One tryptophan on a helix of this target is touched by both chains of the antibody at once, with acidic and basic side chains crowded around it. The target is a DNA-binding protein, and the sequence here may be only one of its domains. The binder is an antibody Fv, a heavy chain (H:) paired with a light chain (L:).

Target: MEGNLPPIDLLNAPPVMPWRQFADWIRMNDEHDVVWGWIRNGYIPSHKVGKYVMVNVALLVKQLMEKEWDS

Starting binder: VH: QVQLVESGPEMRKPGESLKISCKTSGYISKYLRIAWVRQLPGKGLQWMGIIQLSNGKARYHPSVQGHVTMSTDSSLTTAYLQWSSLKASDTGIYYCAREASGDRPNHILDSWGQGTLVTVSS VL: DIQLTQSPDSLAVSLGERATINCKSSQSLYVPNLNDNILAWYQHKSGQPPKLLFFWASERGSGVSDRFSGSGSGTDFTLTIDNLQAEDVALYYCQHEFNGIVNFGQGTKLEIK

In silico complex, binder last:
Amino acid sequence: MEGNLPPIDLLNAPPVMPWRQFADWIRMNDEHDVVWGWIRNGYIPSHKVGKYVMVNVALLVKQLMEKEWDS
Amino acid sequence: QVQLVESGPEMRKPGESLKISCKTSGYISKYLRIAWVRQLPGKGLQWMGIIQLSNGKARYHPSVQGHVTMSTDSSLTTAYLQWSSLKASDTGIYYCAREASGDRPNHILDSWGQGTLVTVSS
Amino acid sequence: DIQLTQSPDSLAVSLGERATINCKSSQSLYVPNLNDNILAWYQHKSGQPPKLLFFWASERGSGVSDRFSGSGSGTDFTLTIDNLQAEDVALYYCQHEFNGIVNFGQGTKLEIK
Repeated sequence: MEGNLPPIDLLNAPPVMPWRQFADWIRMNDEHDVVWGWIRNGYIPSHKVGKYVMVNVALLVKQLMEKEWDS
Repeated sequence: QVQLVESGPEMRKPGESLKISCKTSGYISKYLRIAWVRQLPGKGLQWMGIIQLSNGKARYHPSVQGHVTMSTDSSLTTAYLQWSSLKASDTGIYYCAREASGDRPNHILDSWGQGTLVTVSS
Repeated sequence: DIQLTQSPDSLAVSLGERATINCKSSQSLYVPNLNDNILAWYQHKSGQPPKLLFFWASERGSGVSDRFSGSGSGTDFTLTIDNLQAEDVALYYCQHEFNGIVNFGQGTKLEIK
């Protein structure tokens, strides 16, 4: 059951985020294993930068805006 | 640096209950997860599961699902591992370990408690 | 489910020599979008807790001697200890994660010959 959640501010999001911070940002901090699964399977744009895993938020936002028009 | 201090050695008989603890100190992020890893006699390391301290949400290895319960205290700084009915086959050393924080891969364990010896015998 | 098989189960190596421990996975641990492998190595000395040696197969953990190295890709990974010291006597484990479940290899016991 969905509750009332504050809106995610996609226009002011950093262009990249550490993956655990990204999980928290999208309200999935209780589901880090799920978000990790998305990254491992390539479902969301992500990159290894040195030893760190970053989500490409800029690309994700662009992709999401394009999909929402089609639905 | 996060420090992990486990409760002392325990001796029990089969069928008895037991709760062991892992107290964290130092910097504690809201994402902190504590894994339980055991070593049974003559066996290697076995990951039992992991718990997020901030919300008490746990994930169990299928081999121990239903046999143990993981929990946290009200201050959200202590992880617990608990049996309602011990078996002799539970004899072993039980470690808690911190999941690495930040941008590192999931489930990397970069800091460990000293271990709790649990002995279950008649 | 991904199985990790280490070889050998035990080995004895002379002081100052090179020890080589292998870990083979039943499926590739390479993640194309990250261009790396999700595998870790741990050292477990008698009477001490385990210690992280490597993650990303080859990325050194904190406080790990440069005599240790990790290598490999896909299904085959190697832990190498150069110039073996007495303090390196331990059990060594590889580790992976799949769908939120962690498994270790069976372990490799390293002794001084």

Residues are numbered sequentially along each chain, not by an antibody scheme. The tryptophan is target Trp36. Heavy-chain CDR3 lies against it, against its neighbour Trp19, and along the strand residues Tyr52 and Val53. Heavy-chain CDR1 and CDR2 face a mostly acidic stretch that includes Asp30 and Asp33. The light chain covers Arg40 and the basic patch of Lys48 and Lys51.

Everything below, structures and outcomes alike, is a model's reading of the interface; nothing was measured at the bench. Each mutant is compared with the best design so far, called the parent.

## Trial 1: H:Lys57

With H:p.Lys57Val, the predicted hold of the binder on the target tightens, and the mutant becomes the new parent. In the parent, this CDR2 lysine uses its side chain to hydrogen-bond the backbone of target Asp30, and it forms a salt bridge with target Glu31. The valine makes no steady contact with the target. The contacts don't explain the gain; on their own they would suggest a loss.

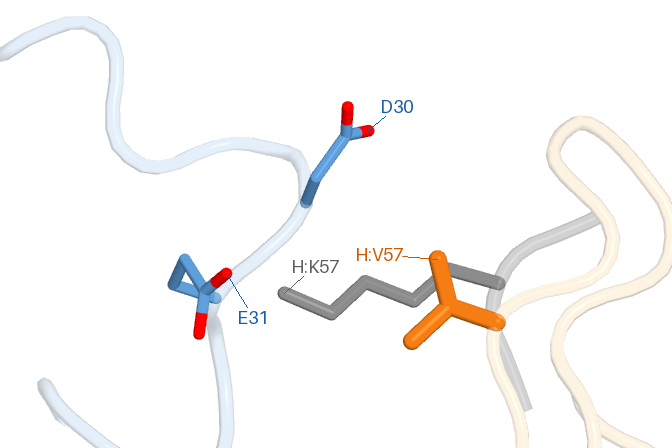
H:p.Lys57Val beside target Asp30 and Glu31, with the old side chain in gray, the new one in orange and the target's residues in blue. In every panel, a dashed line is a polar contact in that particular model; the description keeps to bonds found in a majority of the models.

## Trial 2: L:Ile38

Following L:p.Ile38Leu, predicted binding to the target is reduced, so the parent stays. This CDR1 residue rests against target Trp36 and Arg40, and the leucine touches the same two residues. Isoleucine and leucine are equal in size and greasiness and differ only in where they branch, so a poorer fit is a possible cause, though the contact list doesn't show one.

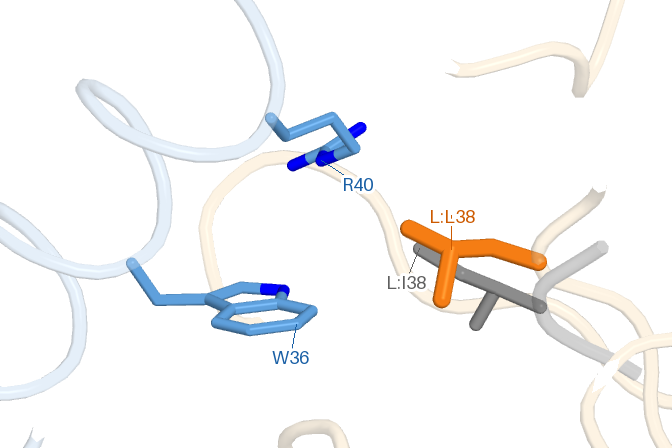
L:p.Ile38Leu beside target Trp36 and Arg40.

## Trial 3: H:Gly102 and L:Asp36

Affinity after H:p.Gly102His/L:p.Asp36Phe is predicted to stand below that of the parent, which is kept. H:Gly102, in CDR3, makes only slight contact with target Arg20. The histidine does much more: it lies against Arg20, hydrogen-bonds Gln21, and its backbone hydrogen-bonds Trp19 and Arg20. In light-chain CDR1, L:Asp36 gives up its salt bridge with target Lys48, and the phenylalanine lies on Lys48 and Val53 instead. Nearby, L:Glu59 picks up a salt bridge with Lys48, while L:Leu34 loses its contact with target Ile39. Losing the negative charge of L:Asp36 opposite a lysine may contribute, but the pair can't be separated.

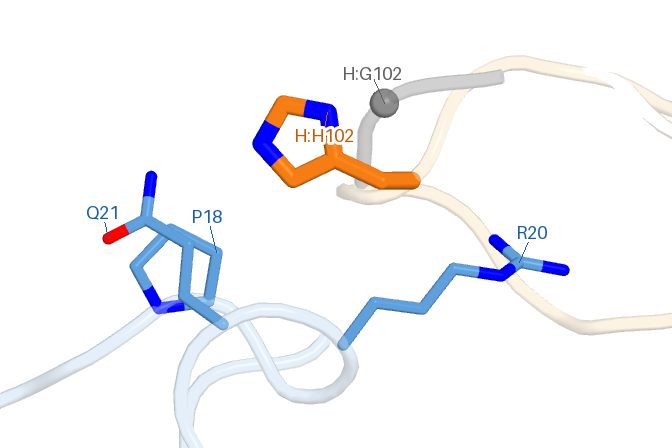
H:p.Gly102His beside target Pro18, Arg20 and Gln21.

## Trial 4: H:Arg59 and L:Asn33

For the variant H:p.Arg59His/L:p.Asn33Trp, predicted affinity decreases relative to the parent, which remains in place. H:Arg59, in CDR2, forms a salt bridge with target Asp33; the histidine only grazes Asp30 and Asp33. L:Asn33, in CDR1, hydrogen-bonds the backbone of target Ile39 and also Ser46. The tryptophan keeps the Ile39 bond, loses Ser46, and spreads over Arg40, Asn41 and Gly42. Histidine is shorter than arginine and mostly uncharged at neutral pH, so a weaker grip on Asp33 is a likely factor, though the tryptophan could matter as well.

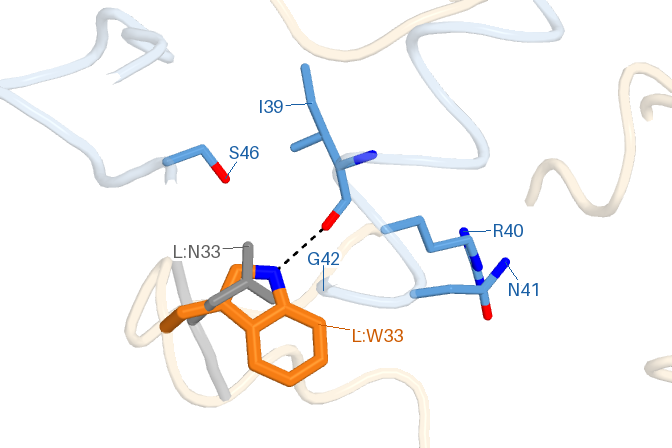
L:p.Asn33Trp beside target Ile39, Arg40, Asn41, Gly42 and Ser46.

## Trial 5: H:Gln52 and H:Asp103

If the binder undergoes H:p.Gln52Arg/H:p.Asp103Ile, the model expects its complex with the target to form less readily, and the parent stands. H:Gln52, in CDR2, has only a faint contact with target Asn29. The arginine reaches further, with a salt bridge to Asp24 and hydrogen bonds to His32 and the backbone of Asn29. In CDR3, H:Asp103 sits against target Tyr52; the isoleucine touches both Pro18 and Tyr52 and pairs backbone to backbone with Val53. Elsewhere, H:Tyr31 loses its hydrogen bond to Asp24. Both new residues gain contacts, so the contact list doesn't account for the predicted loss.

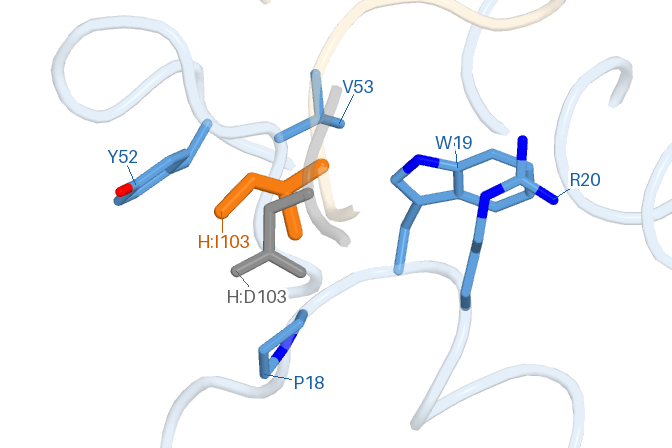
H:p.Asp103Ile beside target Pro18, Trp19, Arg20, Tyr52 and Val53.

## Trial 6: H:Tyr31 and H:Asn106

Per the model, H:p.Tyr31Asp/H:p.Asn106Pro probably leaves recognition of the target about as it was, and the parent is retained. H:Tyr31, in CDR1, touches target Asp24 and His32 and hydrogen-bonds Asp24; the aspartate keeps only the His32 contact. H:Asn106, in CDR3, lies against Trp19 and Trp36 and hydrogen-bonds Asp33. The proline stays on both tryptophans but drops that bond. Proline's nonpolar ring is at home against aromatic surfaces, which may help offset the lost polar contacts.

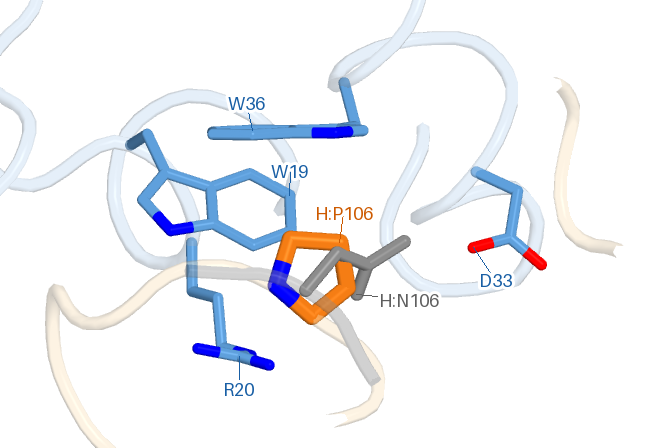
H:p.Asn106Pro beside target Trp19, Arg20, Asp33 and Trp36.

## Trial 7: H:Arg33 and H:Asp103

With H:p.Arg33Pro/H:p.Asp103Ala, the predicted hold of the binder on the target tightens, and this mutant becomes the parent. In CDR1, H:Arg33 gives up a salt bridge with target Asp33, and the proline merely brushes Arg20. In CDR3, H:Asp103 touches target Tyr52, while the alanine touches Pro18 and Tyr52 and pairs backbone to backbone with Val53. The surroundings shift too: H:Tyr31 leaves Asp24 and His32 for Asn29, H:Leu32 settles on Arg20, and H:Ser54 hydrogen-bonds Asp30. A small, uncharged side chain plausibly suits the spot beside Pro18 and Tyr52 better than a charged one, but the two substitutions came together and neither can claim the gain.

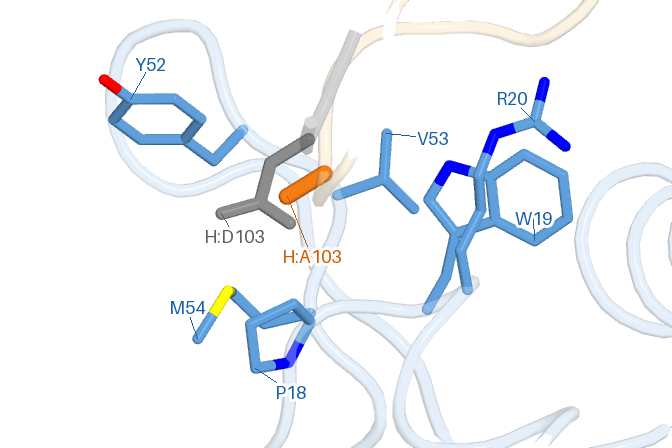
H:p.Asp103Ala beside target Pro18, Trp19, Arg20, Tyr52, Val53 and Met54.

## Trial 8: L:Leu34 and L:Trp56

Following L:p.Leu34Gln/L:p.Trp56Arg, predicted binding to the target is greatly reduced, and the parent stays. L:Leu34, in CDR1, lies against target Ile39, His47 and Val53. L:Trp56, in CDR2, covers Lys48, Lys51 and Val53, and its side chain hydrogen-bonds the backbone of Lys51. For the mutant, the model offers no arrangement it trusts, so there are no new contacts to compare. An arginine next to two lysines sets like charges against each other, a likely part of the problem, though the glutamine's share is unknown.

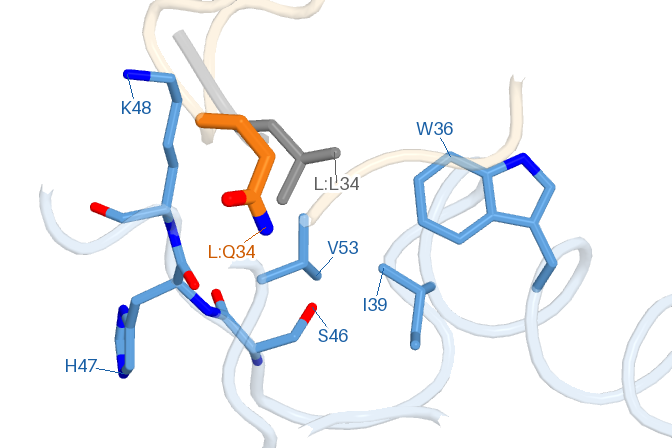
L:p.Leu34Gln laid onto the earlier design's pose, beside target Trp36, Ile39, Ser46, His47, Lys48 and Val53.

## Trial 9: H:Arg104 and H:Ile108

Affinity after H:p.Arg104Leu/H:p.Ile108Leu is predicted to stand above that of the parent, so the mutant takes its place. H:Arg104, in CDR3, hydrogen-bonds target Trp19 through its backbone. The leucine keeps that bond and adds side-chain contact with Lys51 and Tyr52. H:108, at the end of the same loop, has no steady target contact before or after. H:His107 also gains a hydrogen bond to Asp33, and L:Asn33 a contact with Gly42. Taking a positive charge away from the neighbourhood of Lys51 is a reasonable explanation, although the second leucine isn't tested separately.

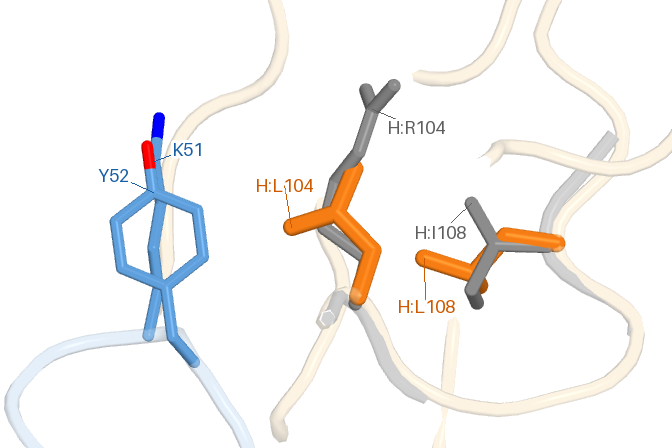
H:p.Arg104Leu and H:p.Ile108Leu, with target Lys51 and Tyr52.

## Trial 10: H:Tyr31 and L:Leu34

For the variant H:p.Tyr31Trp/L:p.Leu34Arg, predicted affinity decreases relative to the parent, which is kept. H:Tyr31 touches target Asn29; the tryptophan turns to Asp24 and His32. L:Leu34 lies on Ile39, whereas the arginine only skims Ser46, His47 and Lys48. Around Arg20, H:Leu32 loses its contact and H:Ala100 its backbone hydrogen bond, though H:Pro33 moves in. Replacing a greasy side chain with a positive one near Lys48 is a likely cost, but the tryptophan may share the blame.

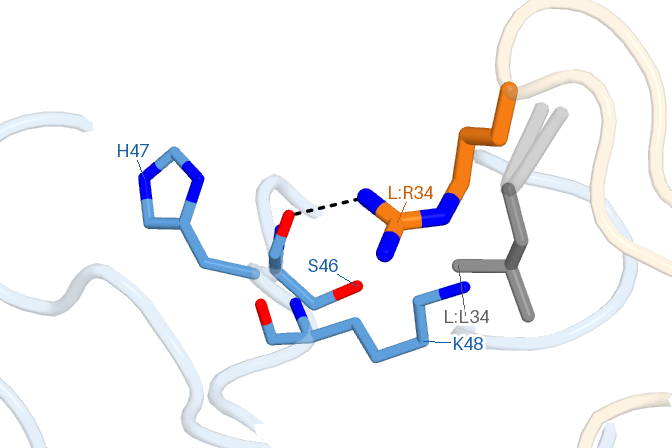
L:p.Leu34Arg beside target Ser46, His47 and Lys48, with the old binder laid onto the new pose.

## Trial 11: H:Asn106

If the binder undergoes H:p.Asn106Pro, the model expects its complex with the target to form about as readily, and the parent stays. This time the substitution is alone. The asparagine lies on target Trp19 and Trp36 and hydrogen-bonds Arg20 and Asp33; the proline keeps the tryptophans and loses both bonds. H:His107 also lets go of Asp33, while H:Gly102 and H:Leu104 gain backbone hydrogen bonds to Arg20. Those new bonds may balance the lost ones.

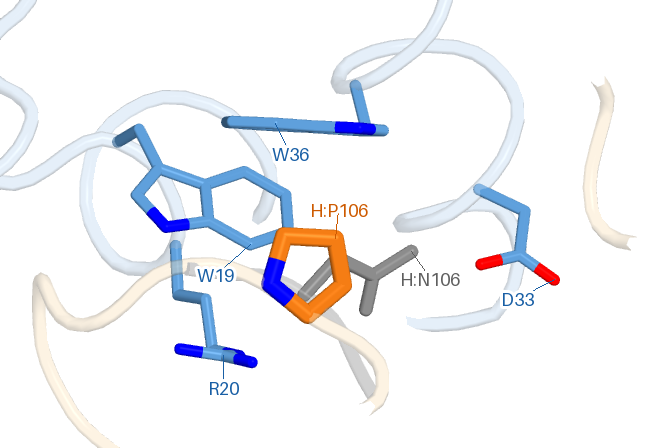
H:p.Asn106Pro beside target Trp19, Arg20, Asp33 and Trp36, in a mutant with no other substitution.

## Trial 12: H:Ala100 and H:Asn106

Per the model, H:p.Ala100Gly/H:p.Asn106Pro probably leaves recognition of the target much the same, and the parent is retained. H:Ala100, in CDR3, hydrogen-bonds target Arg20 through its backbone, and the glycine does likewise. The proline again holds Trp19 and Trp36 without the bonds to Arg20 and Asp33. H:Pro105 loses its contact with Trp36. Since the bond at position 100 comes from the backbone, trimming a methyl group there plausibly matters little.

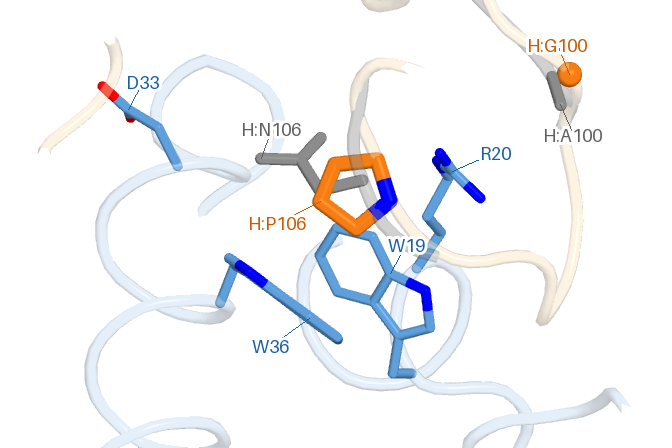
H:p.Asn106Pro and H:p.Ala100Gly, with target Trp19, Arg20, Asp33 and Trp36.

## Trial 13: L:Asp36 and L:Glu97

With L:p.Asp36Glu/L:p.Glu97Gln, the predicted hold of the binder on the target loosens, and the parent stands. In CDR1, the glutamate repeats what L:Asp36 does, contacting target Lys48 and forming a salt bridge with it. In CDR3, L:Glu97 hydrogen-bonds Trp36, forms a salt bridge with Arg40, and adds a backbone hydrogen bond to Arg40. The glutamine barely reaches either residue. Losing the negative charge opposite Arg40 is the likelier cause, although the pair isn't split.

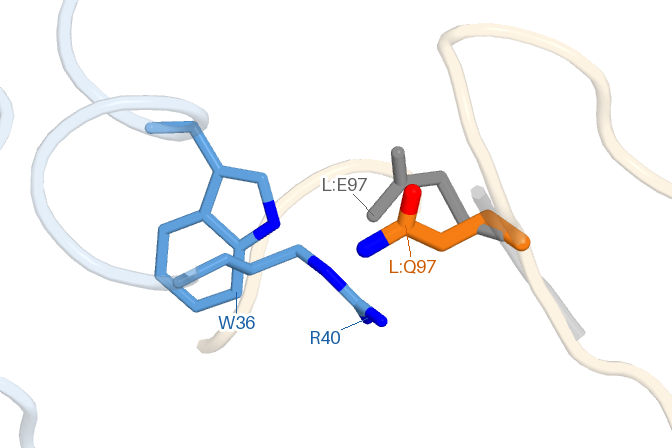
L:p.Glu97Gln beside target Trp36 and Arg40.

## Trial 14: H:Tyr31 and H:Ser54

Following H:p.Tyr31Ile/H:p.Ser54Arg, predicted binding to the target is essentially unaltered, and the parent remains. H:Tyr31 gives up its contact with target Asn29, and the isoleucine finds no steady partner. H:Ser54, in CDR2, hydrogen-bonds Asp30; the arginine bonds the backbone of Asn29 instead. H:Leu32 comes off Arg20, but H:Asn55 now hydrogen-bonds Asp30, which may make up for the serine.

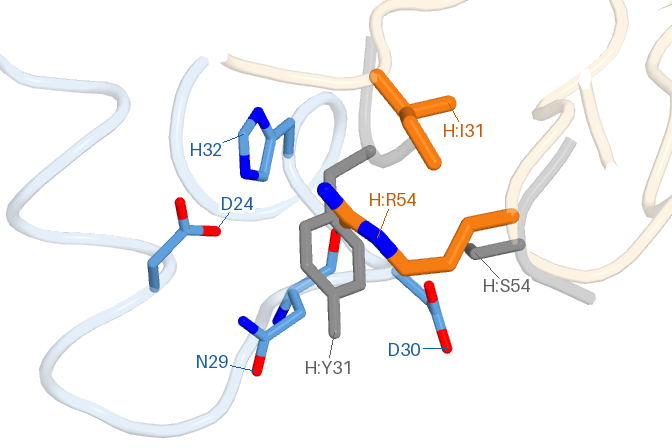
H:p.Ser54Arg and H:p.Tyr31Ile, with target Asp24, Asn29, Asp30 and His32.

## Trial 15: H:Ala103

Affinity after H:p.Ala103Leu is predicted to stand far below that of the parent, which is kept. The leucine has the same listed contacts as the alanine: target Pro18, Tyr52 and the backbone pairing with Val53. What disappears is the backbone hydrogen bond from H:Ala100 to Arg20. A bulkier side chain may crowd this spot and disturb the loop.

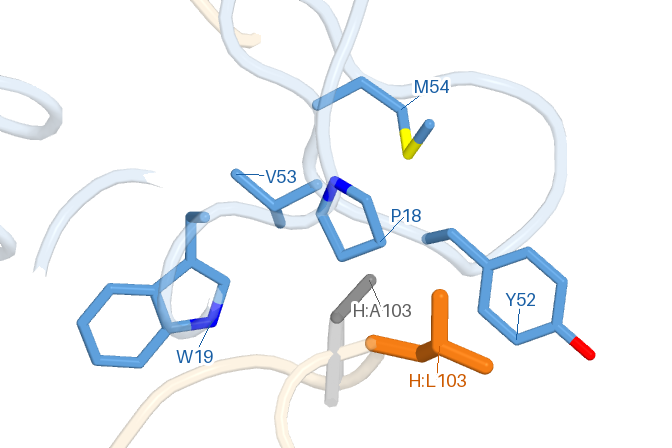
H:p.Ala103Leu beside target Pro18, Trp19, Tyr52, Val53 and Met54.

## Trial 16: H:Leu32

For the variant H:p.Leu32Gly, predicted affinity roughly matches that of the parent, which stays. The CDR1 leucine lies against target Arg20, and the glycine touches nothing steadily. H:Asn106 loses its bond to Arg20, yet H:Gly102 and H:Leu104 gain backbone hydrogen bonds to it, and H:Asn55 bonds Asp30. These gains may cover for the missing side chain.

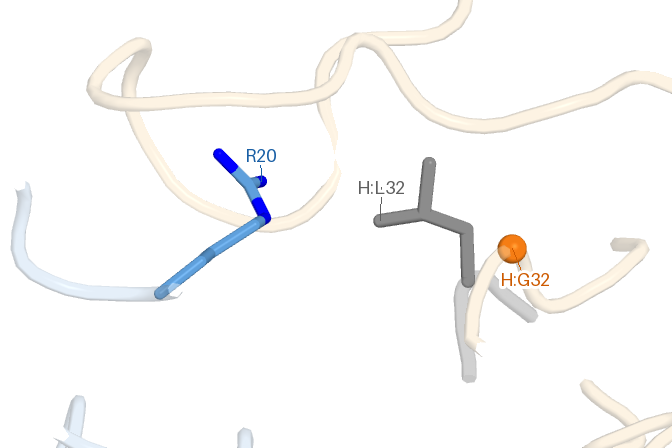
H:p.Leu32Gly beside target Arg20.

## Trial 17: H:Leu104

If the binder undergoes H:p.Leu104Ile, the model expects its complex with the target to form about as readily, and the parent stays. The isoleucine keeps the backbone hydrogen bond to target Trp19 and the contact with Tyr52 but leaves Lys51. H:His107 loses its bond to Asp33. Both side chains are nonpolar and equal in size, which fits the small effect.

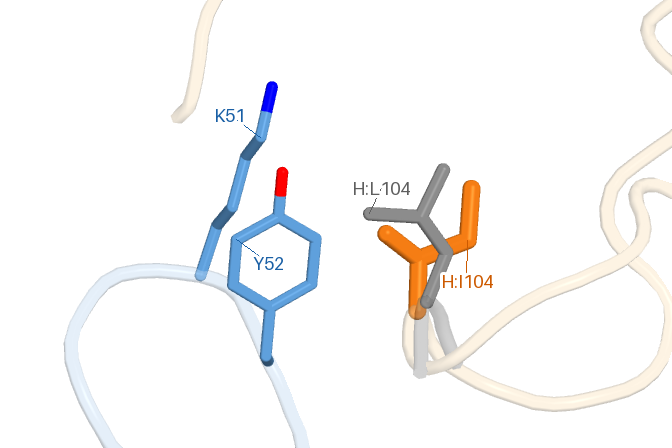
H:p.Leu104Ile beside target Lys51 and Tyr52.

## The best design

The overall best is the mutant from trial 9. It carries H:p.Arg33Pro, H:p.Lys57Val, H:p.Asp103Ala, H:p.Arg104Leu and H:p.Ile108Leu, and it is predicted to bind far better than the starting design. The model is moderately confident in its interface.

Final binder: VH: QVQLVESGPEMRKPGESLKISCKTSGYISKYLPIAWVRQLPGKGLQWMGIIQLSNGVARYHPSVQGHVTMSTDSSLTTAYLQWSSLKASDTGIYYCAREASGALPNHLLDSWGQGTLVTVSS VL: DIQLTQSPDSLAVSLGERATINCKSSQSLYVPNLNDNILAWYQHKSGQPPKLLFFWASERGSGVSDRFSGSGSGTDFTLTIDNLQAEDVALYYCQHEFNGIVNFGQGTKLEIK

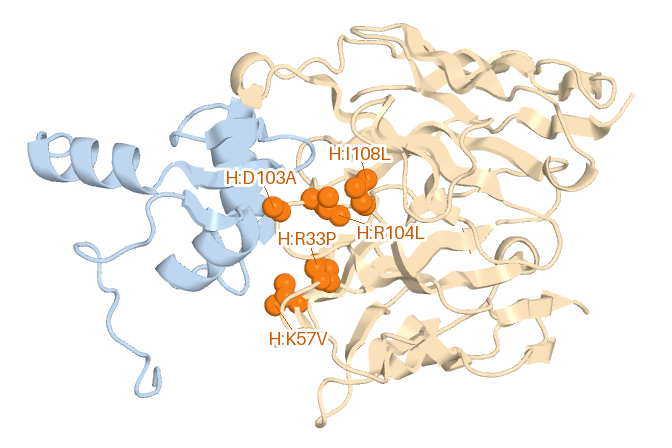
The whole final complex, with the target in pale blue, the binder in pale orange and the side chains that differ from the start as orange spheres.

## What this target wants from a binder

The predictions favor a heavy-chain CDR3 that is compact and mostly uncharged where it meets the strand. Position H:103 wants something small: alanine is in the best design, and leucine alone is sharply worse. H:104 favors a nonpolar side chain near Lys51 and Tyr52, with leucine and isoleucine about equal. At H:106, asparagine and proline both work, as long as Trp19 and Trp36 stay covered.

The light chain seems to need more specific chemistry. An acid at L:97 suits Arg40 and Trp36, and an acid at L:36 suits Lys48, though both lessons come from paired substitutions. L:34 appears to want a greasy side chain and L:56 an aromatic one; polar or positive replacements did poorly there, again only in pairs. L:38 prefers isoleucine even to leucine.

Heavy-chain CDR1 is more forgiving. H:32 tolerates glycine, and H:31 accepts several residues, with tryptophan unresolved because it was tried only in a losing pair. In CDR2, keeping H:Arg59 opposite Asp33 looks sensible but isn't proven separately. The valine at H:57 is a useful caution: a salt bridge on the list isn't always worth keeping. Above all, the predictions advise against adding positive charge beside Lys48 and Lys51, or bulk at H:103.